Designing a minibinder against a Rhodoferax DUF2384 protein

A methionine flanked by glycines sits at the end of a helix in the target, a DUF2384 domain-containing protein from Rhodoferax sp. An 82-residue minibinder is modelled against this surface. All structures and binding outcomes here are computed predictions, and none comes from an experiment.

Target sequence, possibly one domain of the protein: MPVTASVPTTQPDPGIVLAKATLKAATLLGFTGTVLGKVIGLSEASISRIGMGGRPLQPHTKEGELAALLVRTFSALDAMVGNDPQCRLAWLTSHNKALNGTPKDLMQTVQGLVLVTGYLDSMRTKI

Starting binder: SPPASDFDSPEEALEDYRRAKKNIEQAKASGDEEYLAILRENKPKDYRGVYEAFLEEMGDELSEEERAELESLMNYIERELQ

Predicted starting complex, target first:
């Protein structure tokens, strides 16, 4: 069984796993580093450090929880639009009557990110 | 206006670059080409300029040995994420 982080191990670092997933989701959503920083509550400089591999994104922090929520939002949107990049971007940048706003803009606040995630989740489950 | 460094100290910056090298080495050793590609896409556009501004701001607070290590780390990261 793996012991401490000081022992050589092939076990993935959760902070690197989340950073990888977050950067991938942001790229596929068409987010700049500035927009990503607003979504997950980090400075543009911190996003740059994550983008270079110098900073992990720890899951048990406020920014880690927001990043996990962003990844979940991407997955729900991608499932809804059938992995279509053009439809994804159009949905993000168009006014949505049910959300009373543009999803990309809403996602740049905590309350808005939660609303967008919840909306997309309900669309998949038809609660 | 150019963005300021987000580092509180030169030691924090050196540790960050050491981590970046370590993570890139681990990705290479494990064959994680997806992570390497993601890092290459997400690095700053003016990667060298950001590091040179940091050196101008805080470089005098580093020893000769630490500056040499930093330059080696920067060259490694630049080469691998090009």
């Amino acid at each position: 069984m793996p012991v401490t982080a000081s022992v050589p191990t092939t076990q993935p670092d959760p902070g690197i796993v989340l950073a990888k997933a977050t950067l991938k989701a942001a790229t596929l959503l068409g987010f700049t580093g500035t927009v990503l920083g607003k979504v997950i509550g980090l400075s543009e400089a911190s996003i740059s450090r994550i983008g270079m591999g110098g900073r992990p994104l720890q899951p048990h922090t406020k920014e880690g929880e927001l990043a996990a929520l962003l990844v979940r939002t991407f997955s729900a949107l991608d499932a809804m639009v059938g992995n279509d990049p053009q439809c994804r971007l159009a949905w993000l940048t168009s006014h949505n009557k049910a959300l009373n706003g543009t999803p990309k803009d809403l996602m740049q606040t905590v309350q808005g990110l939660v609303l967008v995630t919840g909306y997309l989740d309900s669309m998949r489950t038809k609660i | 206006s150019p963005p300021a460094s987000d580092f509180d100290s030169p030691e924090e910056a050196l540790e960050d670059y050491r981590r970046a090298k370590k993570n890139i080495e681990q990705a290479k050793a494990s064959g994680d080409e997806e992570y390497l590609a993601i890092l290459r896409e997400n690095k700053p556009k003016d990667y060298r300029g950001v590091y040179e501004a940091f050196l101008e701001e805080m470089g005098d607070e580093l020893s000769e040995e630490e500056r040499a290590e930093l330059e080696s780390l920067m060259n490694y990261i630049e080469r691998e994420l090009q």

That methionine is the target's Met52. Each trial makes one or more changes to the baseline, the best binder so far, which is initially the starting design.

Problem 1. What does Glu41Gln, in the binder's second helix, do?

Solution. The change is predicted to be neutral, and the baseline stays. Glu41 rests against target Thr27, which glutamine only grazes. Elsewhere, binder Pro44 gains target Ser48, while binder Asp6 leaves target Ala45. The charge at position 41 appears dispensable.

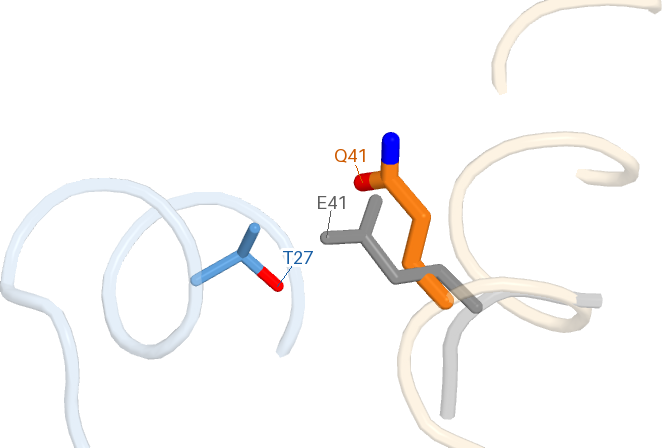
Glu41Gln is shown beside target Thr27, with the old side chain gray, the new one orange and the target's residues blue. In every panel, a dashed line is a polar contact in that particular model; only those that persist from model to model count as bonds in the text.

Problem 2. How does Arg19Leu, in the first helix, fare?

Solution. It is predicted to weaken binding. Arg19 lies against target Gly54 and hydrogen-bonds to its backbone, although it sits near the like charge of target Arg49. Leucine removes that repulsion but only skims the loop, and its side chain cannot hydrogen-bond. The loss probably outweighs the relief.

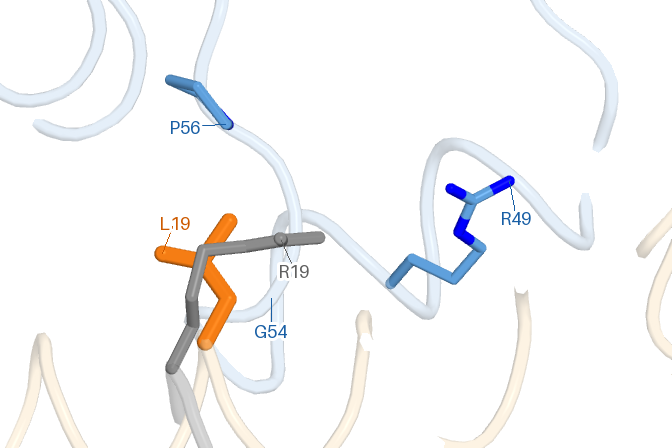
Arg19Leu is shown with target Arg49, Gly54 and Pro56.

Problem 3. What follows from Asp16Arg with Arg19Gln, both in the first helix?

Solution. The pair is computed to be highly unfavorable, and the binder cannot be placed reliably. In the baseline, Asp16 forms a salt bridge with target Arg49, and both binder residues touch target Gly54. Setting arginine against arginine is a plausible cause, but the two changes are not tested separately.

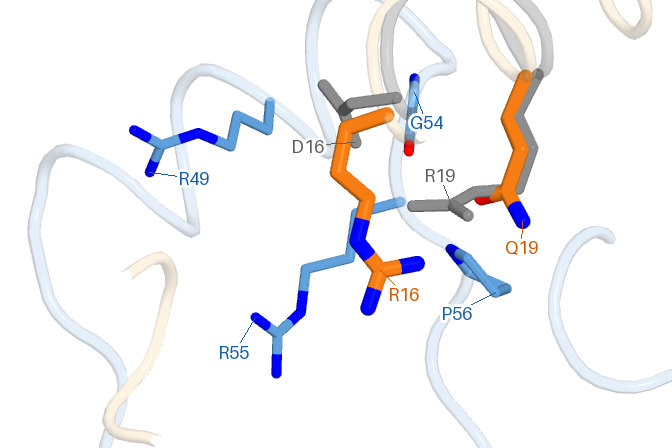
Asp16Arg and Arg19Gln appear with target Arg49, Gly54, Arg55 and Pro56.

Problem 4. What do Tyr35Gly and Leu39Gly do in the second helix?

Solution. Together they are predicted to be deleterious. Tyr35 covers target Ile16 and Lys20, and Leu39 covers target Gly51, Met52 and Gly53. Neither new glycine holds a lasting contact, and the binder sits differently. Besides removing packing surface, glycine may loosen the helix.

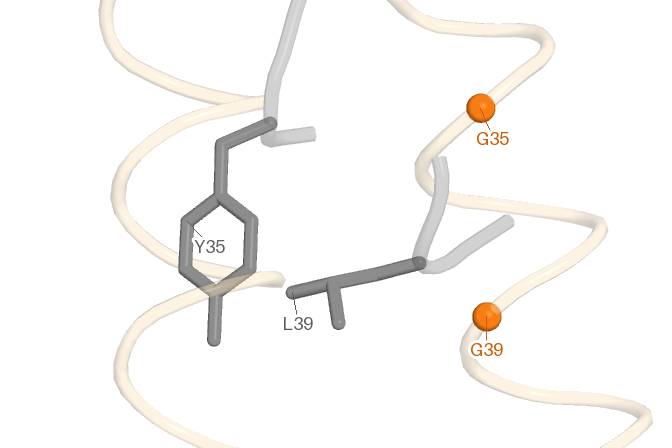
Tyr35Gly and Leu39Gly are shown with the old binder overlaid on the new pose.

Problem 5. How does Ile38Val, in the second helix, compare?

Solution. It is about level by the score and is not kept. Isoleucine contacts target Lys20 and Leu23, whereas valine contacts target Leu23 and Lys24. A smaller branched hydrocarbon seems to serve this patch equally well.

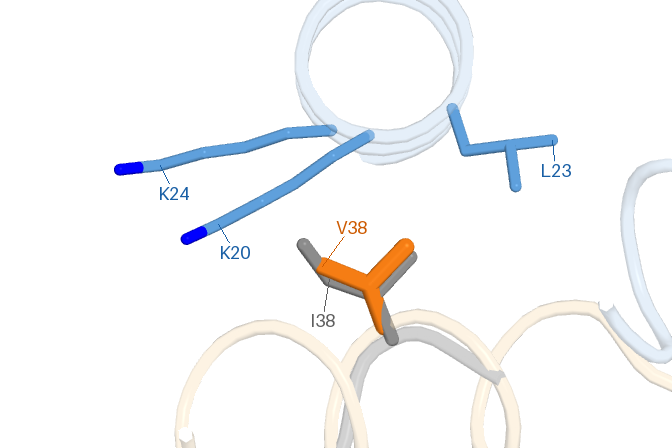
Ile38Val is shown with target Lys20, Leu23 and Lys24.

Problem 6. What happens with Asn23Gln in the first helix and Glu34Trp in the second?

Solution. Binding is predicted to weaken. Asn23 touches target Ile16 and hydrogen-bonds to the backbone of target Gly53, but the longer glutamine merely brushes them. Trp34 leans on target Lys24, giving up glutamate's salt bridges to that residue and target Lys20. Binder Tyr35, Ile38 and Leu39 also lose some packing. Either change could be responsible.

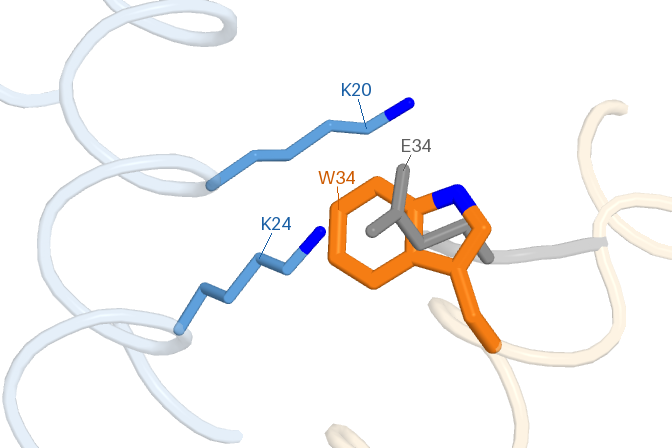
Glu34Trp appears with target Lys20 and Lys24.

Problem 7. What does Glu34Ala do alone?

Solution. Its predicted effect is neutral, so the baseline stands. Alanine makes no persistent contact, and the salt bridges to target Lys20 and Lys24 disappear along with some neighboring packing. These bridges apparently add little, as is common where water competes for charged groups.

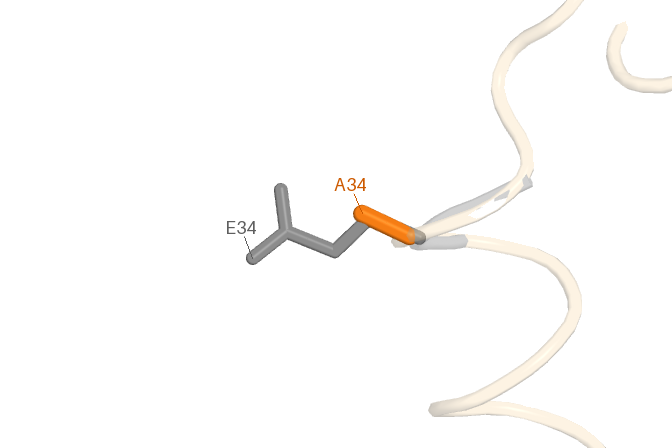
Glu34Ala is shown with the old binder superposed on the new pose.

Problem 8. How does Ile24Asn, in the first helix, fare with Glu34Tyr?

Solution. This variant is far inferior by the score and has no dependable placement. Binder Ile24 only grazes target Met52, and the Glu34 salt bridges seem expendable, so lost contacts explain little. A polar residue at 24 might disturb the binder's fold, or tyrosine might fit poorly.

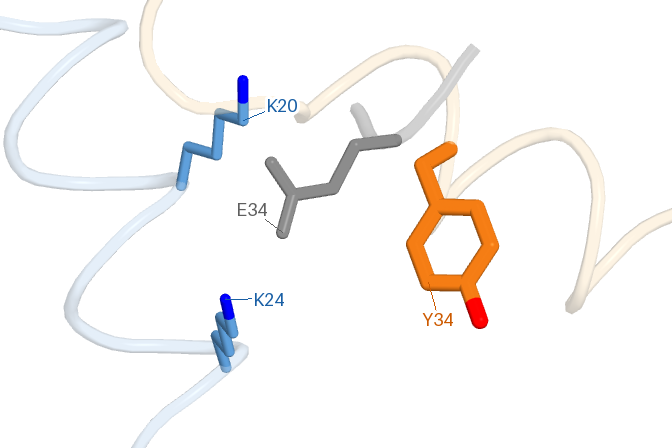
Glu34Tyr is shown with target Lys20 and Lys24, the variant overlaid on the baseline pose.

Problem 9. What comes of Ala20Phe, in the first helix, with Glu41Thr?

Solution. The combination is predicted to weaken binding greatly, leaving the complex uncertain. Binder Ala20 lies just within reach of target Met52, Gly53 and Gly54, where a ring may lack room. Threonine replaces a residue touching target Thr27 and suits helices less well, so it may contribute too.

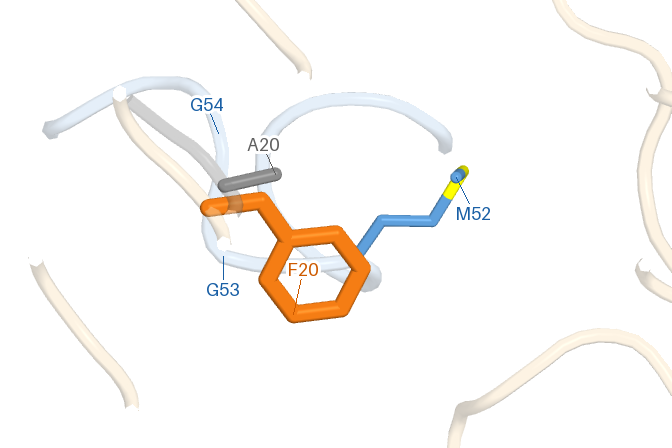
Ala20Phe appears with target Met52, Gly53 and Gly54.

Problem 10. What if Ala20Phe is paired with Tyr51Glu, in the third helix?

Solution. This is also computed to be very unfavorable, again without a reliable pose. Binder Tyr51 has no stable target contact, though it may support the fold. The shared Ala20Phe suggests crowding at the target's glycine-rich turn, but it is never tested alone.

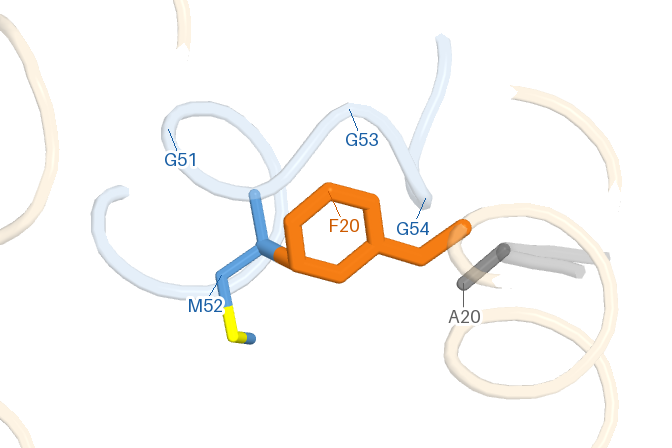
Ala20Phe is shown with target Gly51, Met52, Gly53 and Gly54.

Problem 11. What do Asp8Glu, in the opening loop, and Ile24Met do?

Solution. They are predicted to strengthen binding, and both enter the baseline. Position 8 has no lasting target contact in either form, and methionine, like isoleucine, only brushes target Met52. Binder Pro44 gains target Ser48, but that also happens in neutral trials. The contacts do not explain this gain.

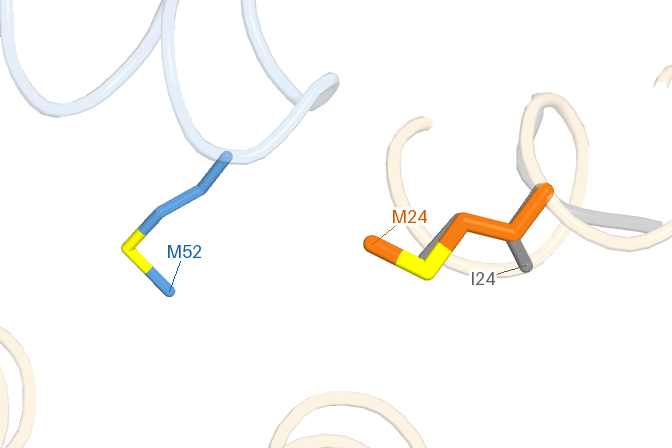
Ile24Met is shown beside target Met52.

Problem 12. How does Leu39Glu, in the second helix, fare?

Solution. It is predicted to be severely deleterious, and no trustworthy pose emerges. Leucine lies over the turn around target Met52. Glutamate would probably lose contact with water there without finding a positive partner to compensate.

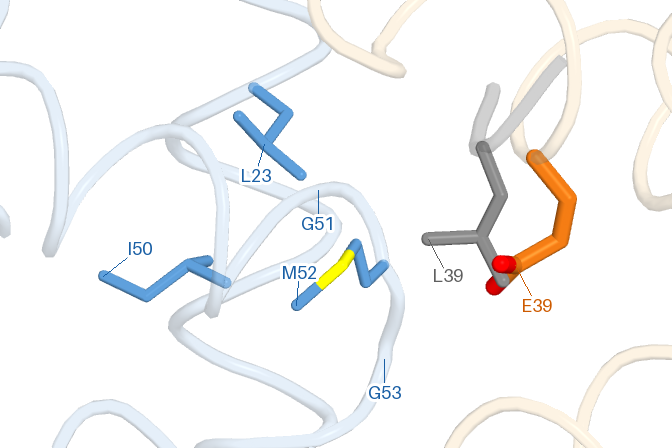
Leu39Glu appears with target Leu23, Ile50, Gly51, Met52 and Gly53.

Problem 13. What happens with Ala4Leu and Asp6Ser in the opening loop?

Solution. The result is inferior by the score. In this baseline, Asp6 hydrogen-bonds to target Ser43 and Ser46, pairs with target Arg49 and touches target Ala45. Serine retains only the last contact, while Leu4 loses alanine's faint touch on that same residue. The lost polar network is the likelier cause, though neither change is isolated.

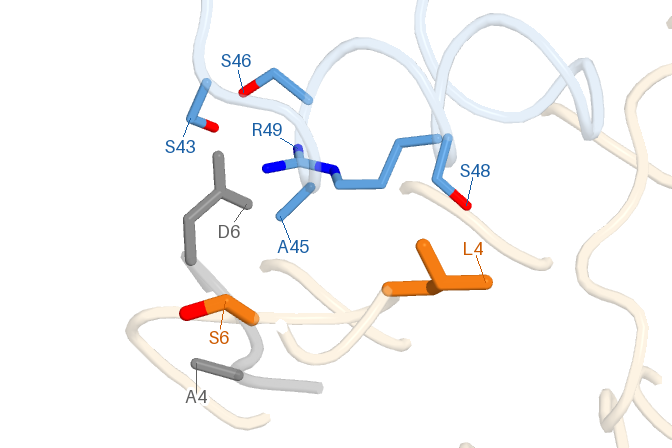
Ala4Leu and Asp6Ser are shown with target Ser43, Ala45, Ser46, Ser48 and Arg49.

Problem 14. What does Tyr35Asp do in the second helix?

Solution. The change is computed to be unfavorable. Aspartate gains a salt bridge to target Lys20 but loses tyrosine's contact with target Ile16. Binder Asn23 also leaves that isoleucine, and binder Asp6 loses its bridge to target Arg49. An added charge pair seems a poor trade for the ring's broad packing.

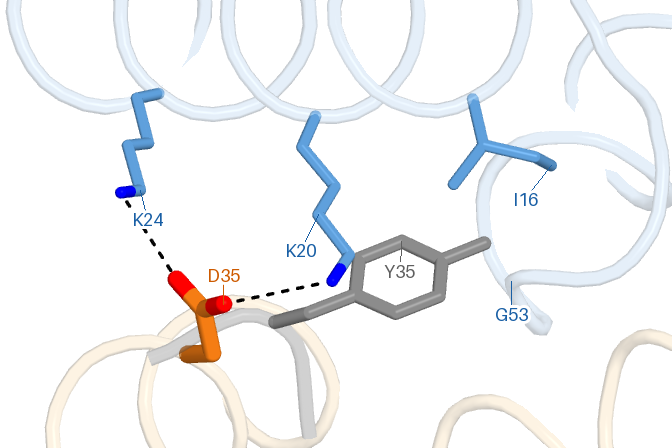
Tyr35Asp appears with target Ile16, Lys20, Lys24 and Gly53.

Problem 15. How does Asp32Gln, in the loop before the second helix, fare with Glu41Thr?

Solution. Predicted binding weakens sharply, and the binder's position becomes uncertain. Glutamine removes the charge that pairs Asp32 with target Lys20. That may matter, but Glu41Thr, beside target Thr27, also appears in trial 9, so the blame cannot be assigned.

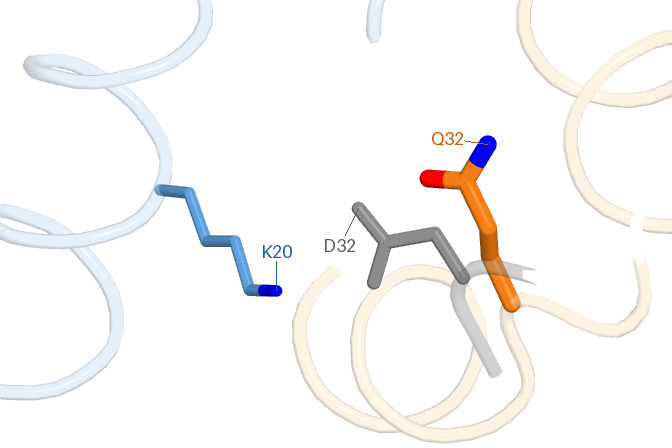
Asp32Gln is shown beside target Lys20.

Problem 16. What follows from Met24Ile with Pro44Phe, in the loop after the second helix?

Solution. The pair is predicted to be beneficial and becomes the baseline. Pro44 touches target Ser48 and Met52, whereas phenylalanine reaches a largely nonpolar pocket formed by target Leu23, Ala26, Thr32, Gly33, Leu36 and Ile47. Binder Asn42 gains a hydrogen bond to the backbone of target Gly51, and binder Lys45 settles against that glycine, while binder Asp6, Asp16 and Leu39 shed some packing. The restored Ile24 holds no steady contact, so filling the pocket is the likely explanation, although the changes come together.

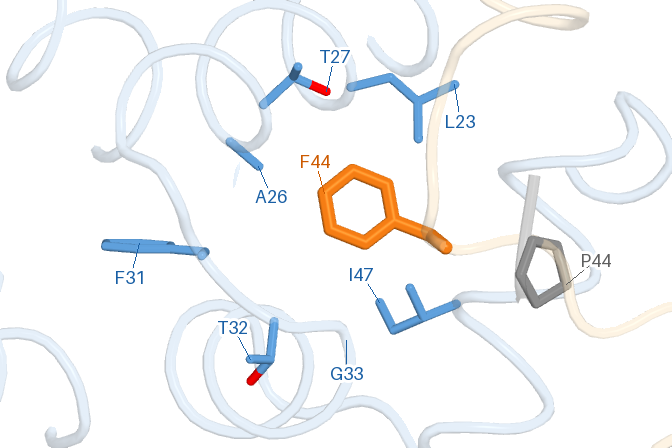
Pro44Phe is shown with target Leu23, Ala26, Thr27, Phe31, Thr32, Gly33 and Ile47, the old binder overlaid on the new pose.

Problem 17. What does Lys45Leu do in the same loop?

Solution. It is predicted to weaken binding. Both side chains contact target Gly51 and Met52. Binder Ala20 and Leu39 gain packing on that methionine, while binder Asn42 loses its packing on the glycine. These small shifts offer no clear explanation.

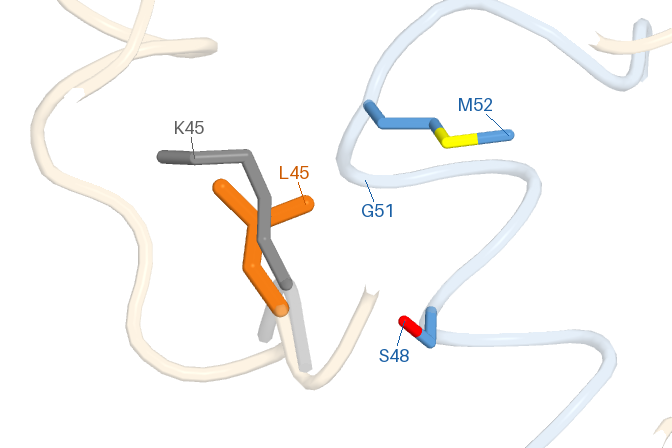
Lys45Leu appears with target Ser48, Gly51 and Met52.

Problem 18. How do Ile38Glu and Phe44Pro fare together?

Solution. They are computed to be strongly unfavorable. Proline vacates the pocket and returns to target Ser48 and Met52, and binder Asn42 and Lys45 lose hold of target Gly51. Glu38 still touches target Lys24 and adds a hydrogen bond to target Thr27, but leaves target Leu23. Both changes withdraw nonpolar packing, so both may contribute.

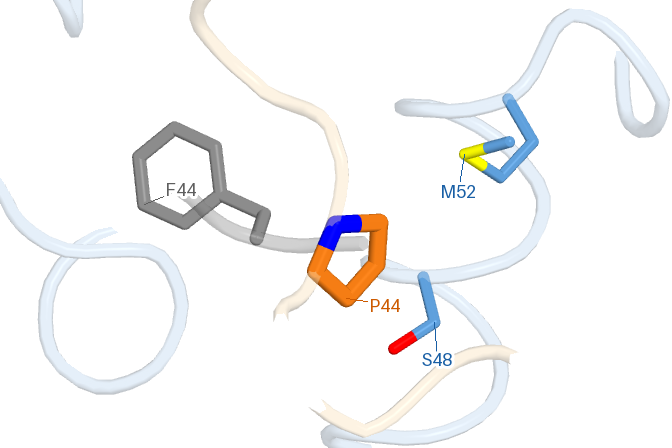
Phe44Pro is shown with target Ser48 and Met52, the old binder superposed on the new pose.

Problem 19. What does Tyr47Phe, in the loop before the third helix, do?

Solution. It is superior by the score and is carried forward. Either ring rests on target Met52, and binder Asp16 regains its packing against target Arg49. Only a hydroxyl is removed, which suggests that a wholly nonpolar ring better suits the methionine's surroundings.

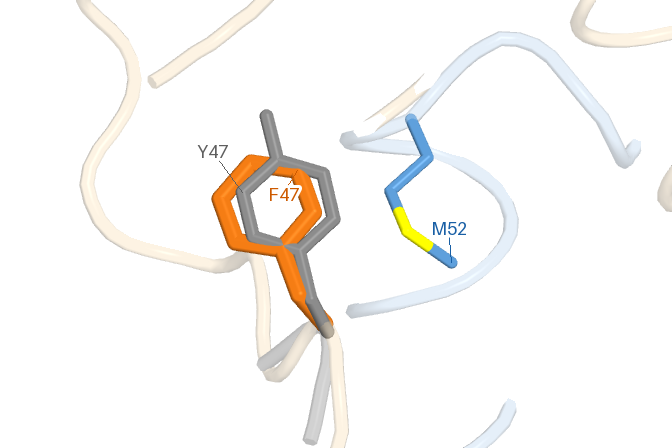
Tyr47Phe is shown beside target Met52.

The best design overall comes from trial 19. It carries Asp8Glu, Pro44Phe and Tyr47Phe, has a confidently modelled interface, and is predicted to bind far better than the start.

Final binder: SPPASDFESPEEALEDYRRAKKNIEQAKASGDEEYLAILRENKFKDFRGVYEAFLEEMGDELSEEERAELESLMNYIERELQ

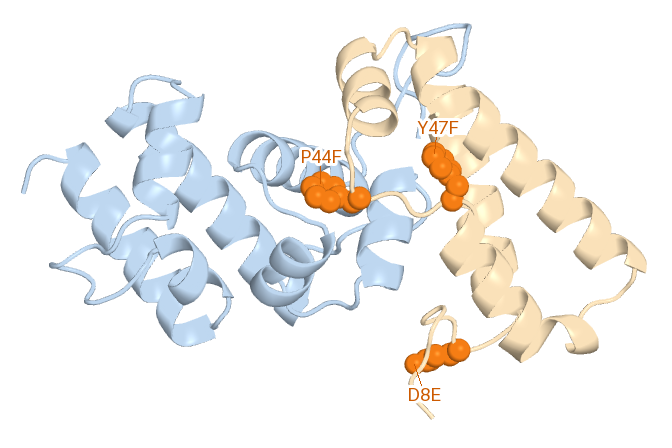
The final complex is shown with the target pale blue, the binder pale orange and the side chains that differ from the start as orange spheres.

The predictions favor a nonpolar center for this interface. Binder Phe44 fills the pocket between target Leu23 and Ile47, while binder Phe47, Lys45, Ile77 and Leu81 surround target Met52. On the binder's second helix, they favor tyrosine at 35, isoleucine or valine at 38, and leucine at 39.

Around that center, they favor keeping the binder's polar partners: Asp6 for target Ser43 and Ser46, Asp16 for target Arg49, and Asp32 for target Lys20, although the evidence for each comes from paired changes. Binder Arg19, Asn23 and Asn42 supply hydrogen bonds to the backbone of the target's glycines. The charges at binder positions 34 and 41 appear optional.

The predictions argue against acids at binder positions 35 and 39, glycines at both together, and leucine at 19 or 45. With less certainty, they also discourage a bulky ring at 20, a positive charge at 16 and threonine at 41.